# Shaping a nanobody against a PqqD family protein

The target is a PqqD family protein from Pseudooceanicola: MPYARSVAGYDLEAHSGGLILRARSGSTEHRLDRVSGLVYTFCDGRTSNCEIAGYLAMILGDAAPGPREMDRIITRLSLLGLVEVQPSASAA

The starting nanobody, numbered sequentially rather than by an antibody scheme, is: EVQLVESGGGLVQAGGSLRLSCAASGSISRYIVMGWYRQAPGKQRVVVASIILDALIDYSNSVKGRFTISRDNAKNTVYLQMNSLKPEDTAVYYCWLMQNRRDRYWGQGTQVTVSS

Predicted complex (target, then binder):
């Protein structure tokens, strides 16, 4: 089960429309929609992508991403440099 | 441990309004989600509305525009303002809190009955 771990160095600001990540150094800012932002907050390197999908199903019901959408979200977060994808869980 | 206590349920005519409250007590530092589920007779418990990370708000399609979730941080209390109620909204409404991935809590439920 793949895992994703958020990259350090961002301040997070939640709004009704989603999540804004502002780099502490430099001027980089990322804006995530509500679903992508929620996925990001669960990416701790110790919760598998499958487990994250389960939590989103509890929180969002029918609006939760299916397996393909979940994979797309994680891939996009990784391409943006916001998470690092790992084949196994991070050590505590 | 966290305890959740719902209140505000009752019987109301279609088109009417109710306001549910859910007070959280116990060892609360922060939480990921606080929100409302409902279970209609003979059906599964489904999400109605959620506040995520103290700011992101999500509603099921069936209640959008009619229900409003809100929060009072000082009291650790979440509210559900239910307007334009329909008989289909009849259910037991449960407060739900996800403090972290492992610590998830449900209230005892409060009955809402909407008569036609």
């Amino acid at each position: 089960m793949p895992y994703a771990r958020s990259v350090a160095g961002y301040d997070l600001e939640a709004h009704s429309g989603g999540l804004i990540l502002r780099a502490r150094s430099g001027s980089t800012e990322h804006r995530l929609d509500r679903v992508s932002g929620l996925v990001y907050t669960f990416c701790d390197g110790r919760t598998s992508n499958c487990e994250i999908a389960g939590y989103l199903a509890m929180i969002l019901g029918d609006a939760a991403p299916g397996p393909r959408e979940m994979d797309r979200i994680i891939t996009r977060l990784s391409l943006l440099g916001l998470v690092e994808v790992q084949p196994s869980a991070s050590a505590a | 441990e966290v305890q959740l206590v719902e209140s505000g349920g009752g019987l109301v005519q279609a088109g009417g309004s109710l306001r549910l409250s859910c007070a959280a007590s116990g060892s609360i530092s922060r939480y990921i989600v606080m929100g409302w589920y409902r279970q209609a007779p003979g059906k599964q418990r489904v999400v109605v509305a959620s506040i995520i990370l103290d700011a992101l708000i999500d509603y099921s399609n069936s209640v959008k525009g009619r229900f409003t979730i809100s929060r009072d941080n000082a009291k650790n209390t979440v509210y559900l303002q239910m307007n334009s109620l329909k008989p289909e909204d009849t259910a037991v409404y449960y407060c739900w809190l996800m403090q972290n991935r492992r610590d998830r809590y449900w209230g005892q439920g409060t009955q809402v009955t909407v008569s036609s």

All structures and binding changes described here are computational predictions, not laboratory observations.

## The CDR2 and CDR3 contacts

Is Ile52→Leu + Ala55→Gly likely to harm binding?

Result: Yes, it is likely harmful, so the starting design remains the incumbent, the best so far. In CDR2, Leu52 keeps target Leu38 but loses Ile59, while Gly55 gives up most of alanine's contact with target Ala14 and His15. Neither change can be blamed alone.

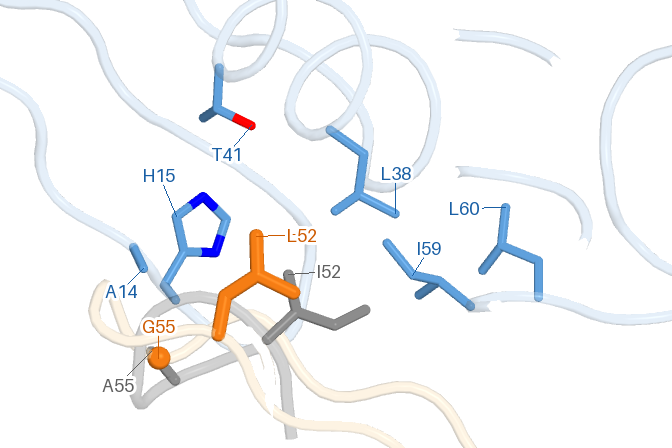
Ile52→Leu + Ala55→Gly, with old side chains gray, new ones orange, and target residues, including Ala14, His15, Leu38 and Ile59, blue. Here and below, any dashes link polar atoms that lie close in one sampled model; the text follows the consensus of the predictions, so the two can differ.

Should I expect Arg102→Gly to boost binding?

Result: No, expect little difference. In the incumbent, CDR3 residue Arg102 has no lasting partner, so there is probably little to lose. Glycine only grazes target Tyr55.

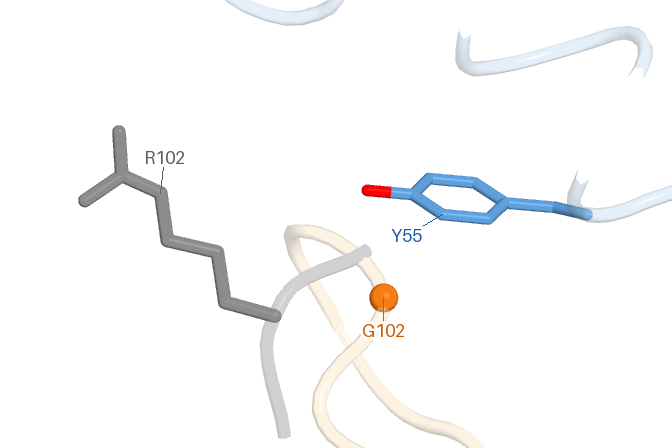
Arg102→Gly near target Tyr55, with the old binder overlaid on the new pose.

Is the Ile52→Trp + Arg101→Asn candidate a better binder than the incumbent?

Result: No, they are predicted to be on par. Trp52 rests against target Gly37, Leu38 and Thr41, leaving Ile59. Asn101 replaces arginine's salt bridge to target Asp44 with a hydrogen bond and keeps bonds to Phe42, Thr47 and Tyr55, suggesting that a neutral polar group can serve this patch.

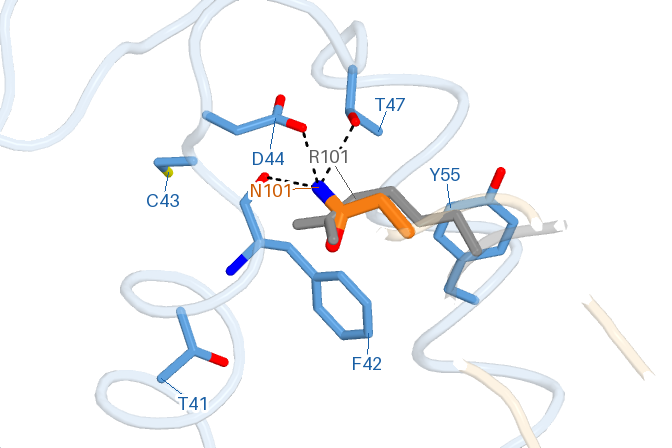
Arg101→Asn beside target Phe42, Asp44, Thr47 and Tyr55.

If the incumbent acquires Asp58→Gln + Met98→Val + Arg104→Tyr, which way would binding move?

Result: Downward, most likely. The original residues supply, respectively, a salt bridge to target Arg34, packing against Phe42 and Ile59, and contact with Met58. The candidate cannot be placed reliably on the target, so the cause is unresolved.

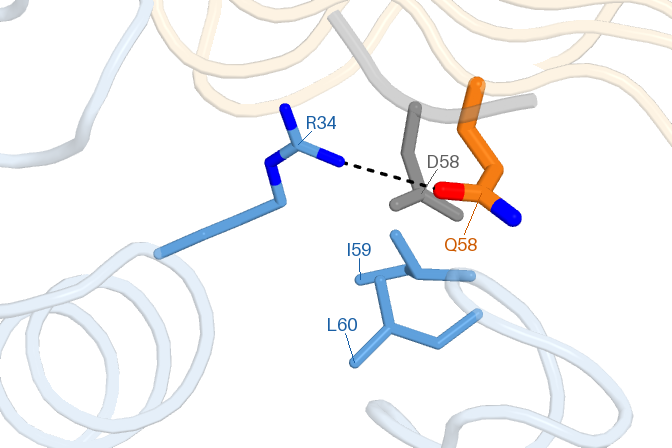
Asp58→Gln with target Arg34, Ile59 and Leu60.

Is Leu53→Thr + Arg104→Phe likely to hurt binding?

Result: Yes, it probably hurts. In the incumbent, Leu53 touches target Thr41 and Arg104 lies against target Met58. The new binding geometry is uncertain, so contacts cannot explain the decline.

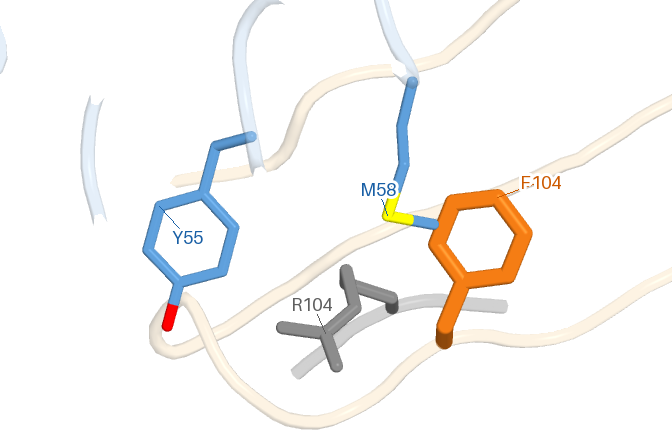
Arg104→Phe with target Tyr55 and Met58.

Should I expect a boost from Ser50→Phe + Asp58→Tyr + Arg101→Ile?

Result: No, expect a steep decline. The changes remove side chains that bond to the target's Ile59 backbone, Arg34 and the patch around Asp44. Swapping so much polar chemistry for hydrophobic bulk may be costly, but no dependable structure emerges to show which swap matters.

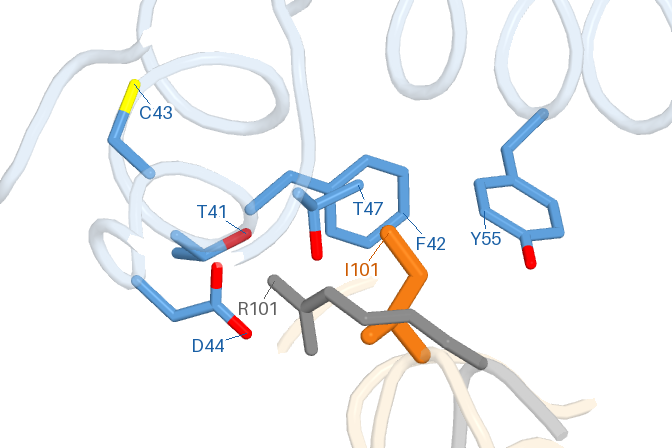
Arg101→Ile with target Thr41, Phe42, Asp44 and Thr47.

Does the Ala55→Gly + Met98→Leu candidate bind better than the incumbent?

Result: No, it is predicted to be poorer. Gly55 trades packing for backbone hydrogen bonds with target His15 and Ser16, and Leu98 moves from target Phe42 and Ile59 to Tyr55. Binder Lys64 also approaches target Arg34, and repulsion between these positive charges may contribute.

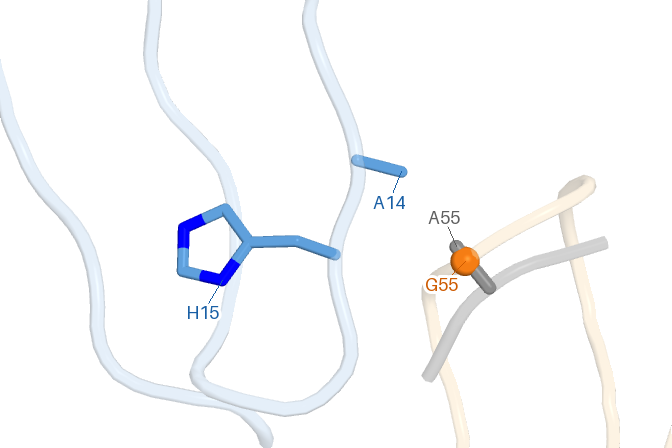
Ala55→Gly beside target Ala14 and His15.

Where would binding go if the incumbent took on Ile52→Gly + Arg104→Phe?

Result: Sharply downward, most likely. Glycine removes the side chain that covers target Leu38 and Ile59, plausibly leaving a gap. However, Phe104 also replaces a partner of target Met58, and the new arrangement is too uncertain to interpret.

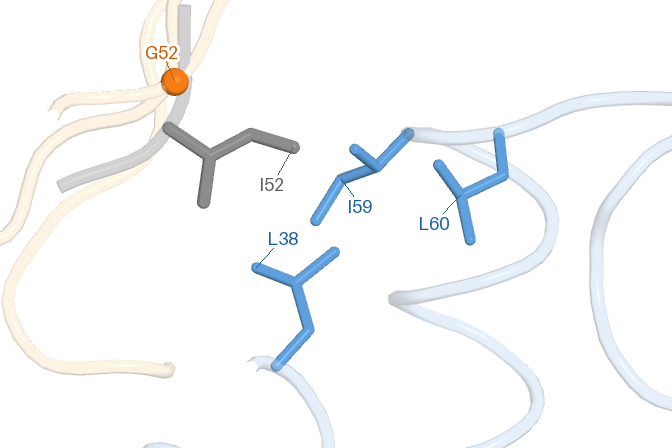
Ile52→Gly with target Leu38, Ile59 and Leu60.

Is Ser50→Arg likely to be harmful to binding?

Result: Yes, likely harmful, and the starting design is still the incumbent. Its small Ser50 hydrogen-bonds to the backbone of target Ile59. A long, charged arginine may not fit there, though no trustworthy placement is available to check this.

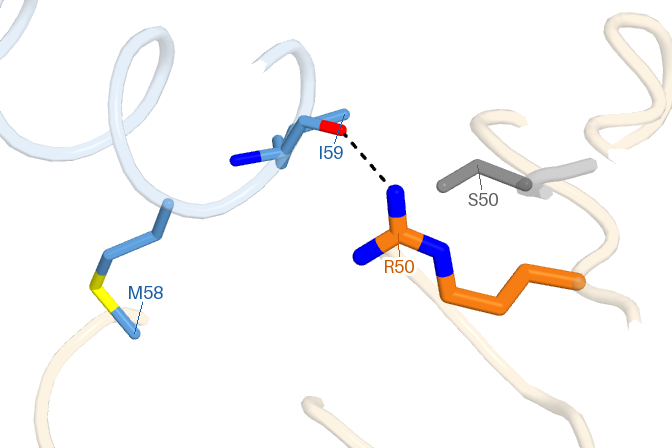
Ser50→Arg with target Met58 and Ile59.

## Around target Arg34 and Phe42

Should I expect Asp58→Phe + Arg104→Gln to boost binding?

Result: Yes, a boost is likely, and this candidate becomes the incumbent. Phe58 gives up the salt bridge to target Arg34 and instead lies against Arg34, Leu38 and Leu60, a surface whose hydrocarbon portions plausibly suit a ring. Gln104 retains contact with target Met58. Elsewhere, binder Tyr31 gains a hydrogen bond to target Thr41, and binder Arg102 a salt bridge to target Glu51. The two changes' effects cannot be separated here.

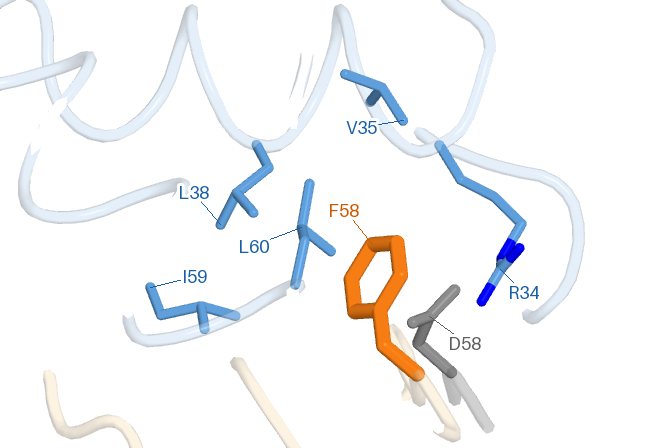
Asp58→Phe among target Arg34, Leu38 and Leu60.

Is the Tyr31→Met + Met34→Val + Asp54→Asn version a better binder than the incumbent?

Result: No, they are modelled as about equal, and the incumbent stays. Met31 in CDR1 loses tyrosine's hydrogen bond to target Thr41, which appears dispensable or offset elsewhere. Binder positions 34 and 54 make no persistent contact before or after.

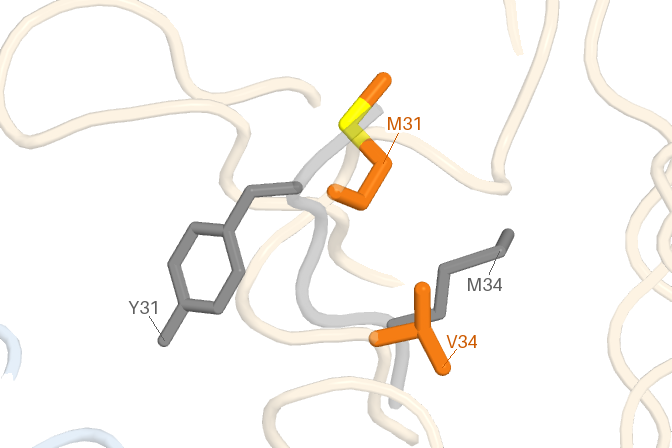
Tyr31→Met + Met34→Val, with the old binder overlaid on the new pose and no target residue near enough to draw.

If the incumbent acquires Asp54→Asn + Met98→Leu + Arg101→Ser, which way would binding move?

Result: Upward, most likely, and all three changes carry forward. Leu98 keeps methionine's contacts with target Phe42 and Tyr55, while Asn54 remains unengaged. Ser101 lets go of the target, and neighbouring Arg102 leaves target Glu51 to bond with Asp44, Thr47 and the Phe42 backbone. Shortening residue 101 may make room for this handover, though that change is not tested alone.

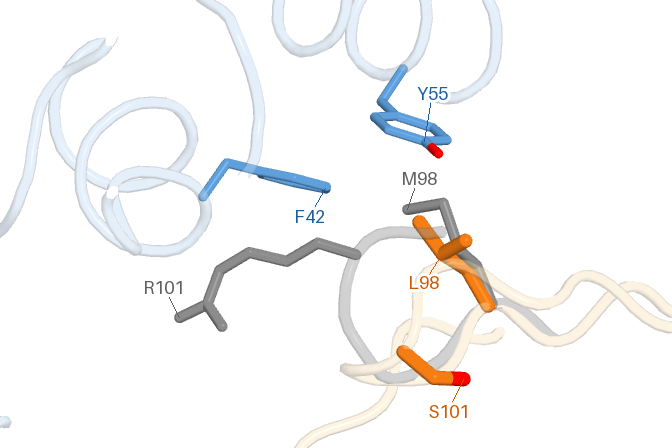
Arg101→Ser + Met98→Leu near target Phe42 and Tyr55, with the old binder overlaid on the new pose.

Is Ile52→Tyr + Leu56→Asp likely to harm binding?

Result: Yes, harm is likely. Tyr52 extends its contacts from target Leu38 to Ile59 and Leu60. Asp56 loses leucine's contact with target Gly18 but gains a salt bridge to Arg34 and a hydrogen bond to the Gly17 backbone. Binder Phe58 loses target Arg34, and this, or the cost of stripping water from aspartate, may outweigh the gains.

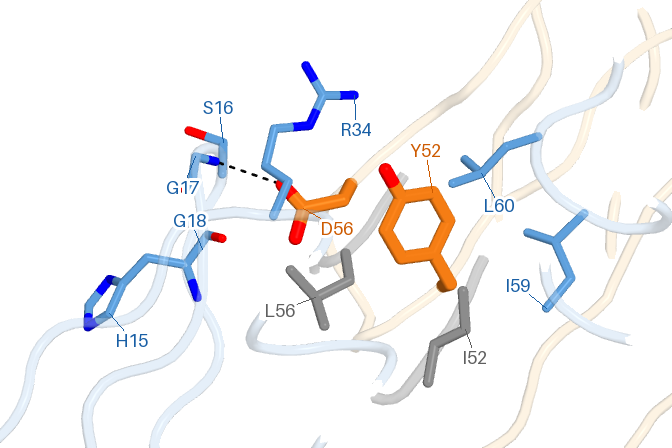
Leu56→Asp + Ile52→Tyr with target Gly17, Gly18, Arg34, Ile59 and Leu60.

## From target Met58 across to the Ala14 strand

Should I expect Trp96→Ile + Arg102→Tyr + Gln104→Ile to strengthen binding?

Result: No, expect a large decline. Ile96 scarcely reaches target Met58, whereas tryptophan covers Met58 and Ile59. Tyr102 exchanges arginine's network around target Asp44 for a hydrogen bond to the Arg46 backbone. Ile104 settles closer to target Tyr55, apparently without compensating.

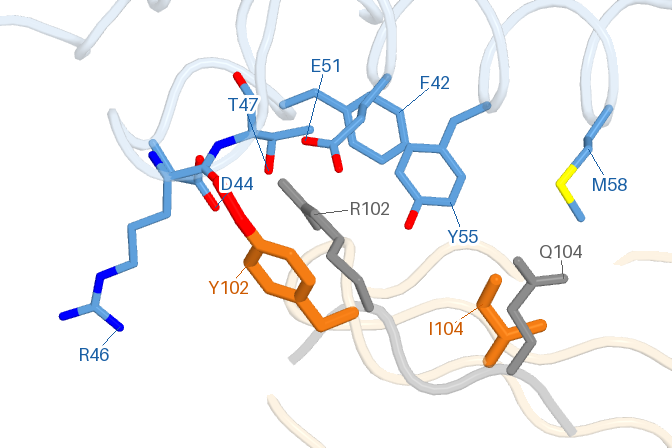
Arg102→Tyr + Gln104→Ile with target Phe42, Asp44, Arg46, Tyr55 and Met58.

Is the Phe58→Gly candidate a better binder than the incumbent?

Result: No, it is predicted to be far poorer. Packing against target Arg34, Leu38 and Leu60 shrinks to a faint touch on Leu60. Because this change comes alone, it points to the ring as an anchor.

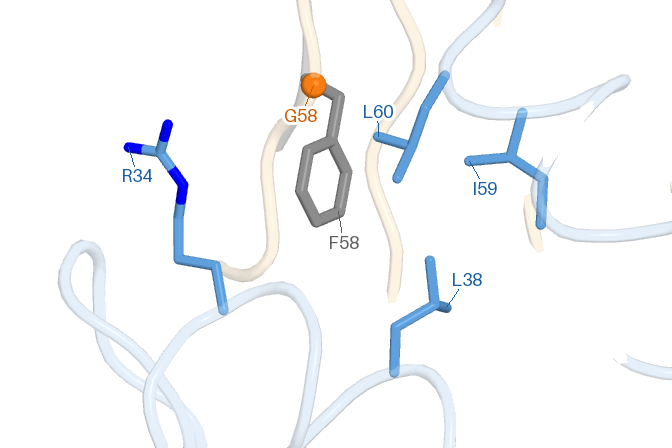
Phe58→Gly with target Arg34, Leu38, Ile59 and Leu60.

Which way would binding move if the incumbent acquired Trp96→Leu?

Result: Far downward, most likely. Tryptophan lies against target Met58 and Ile59, but leucine only brushes Met58, which binder Trp106 also loses. As with isoleucine, a smaller hydrophobic side chain seems to lack the reach.

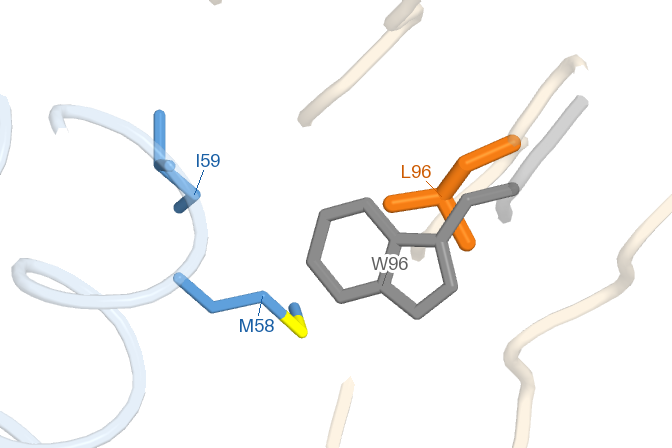
Trp96→Leu beside target Met58 and Ile59.

Is Ala55→Gly alone likely to harm binding?

Result: No, it is likely beneficial, and it is kept. Glycine again sheds most contact with target Ala14 and His15, but binder Leu56 now reaches target Ala14, binder Asn54 hydrogen-bonds to target Thr41, and binder Ile32 regains target Phe42. Glycine's flexibility may let CDR2 settle differently. The earlier candidates containing it have other accompanying changes and a different parent, which may explain their declines.

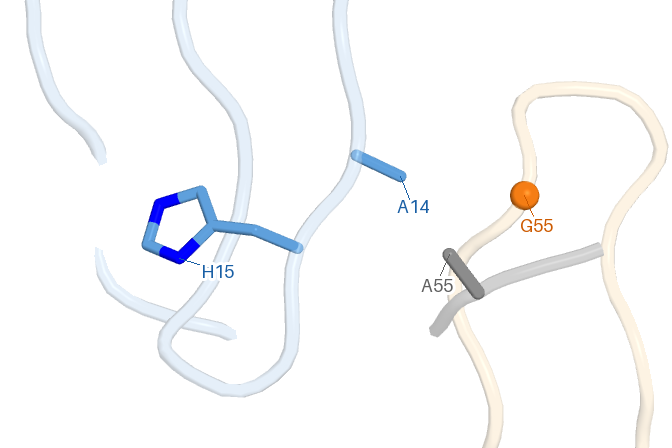
Ala55→Gly with target Ala14 and His15.

## The interface as a whole

The best design carries Asp54→Asn + Ala55→Gly + Asp58→Phe + Met98→Leu + Arg101→Ser + Arg104→Gln. It is predicted to bind far better than the start, with a confidently modelled interface.

Its sequence is: EVQLVESGGGLVQAGGSLRLSCAASGSISRYIVMGWYRQAPGKQRVVVASIILNGLIFYSNSVKGRFTISRDNAKNTVYLQMNSLKPEDTAVYYCWLLQNSRDQYWGQGTQVTVSS

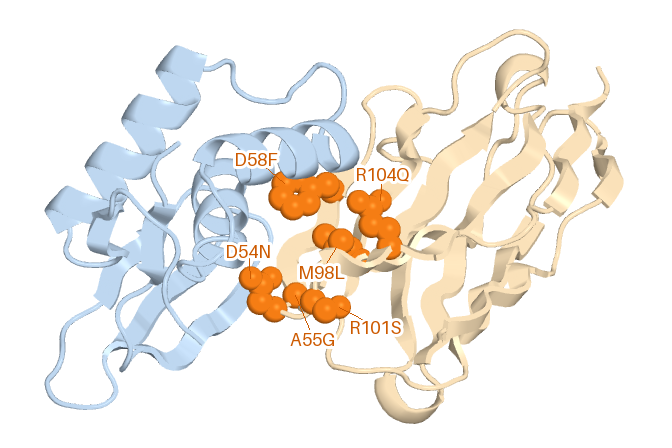
The final complex, with the target pale blue, the binder pale orange, and side chains that differ from the start as orange spheres.

What does this target want from a binder?

The predictions favor large aromatic side chains at two binder positions: Phe58 against target Arg34, Leu38, Ile59 and Leu60, and Trp96 against target Met58. Shrinking either alone brings a large predicted loss. Hydrophobic binder residues Ile52, Leu56 and Leu98 extend the packing, while framework Tyr37 and Trp106 flank target Met58.

The target's patch of Asp44, Thr47 and the Phe42 backbone appears to prefer a hydrogen-bond donor from CDR3, here Arg102 beside a small Ser101. In this setting, the predictions also favor glycine at binder position 55, with Asn54 bonding to target Thr41.

They argue against replacing the binder's small Ser50 with arginine. Glycine at binder position 52, aspartate at 56 and aromatics at 104 also look unpromising, though each is tested only alongside other changes.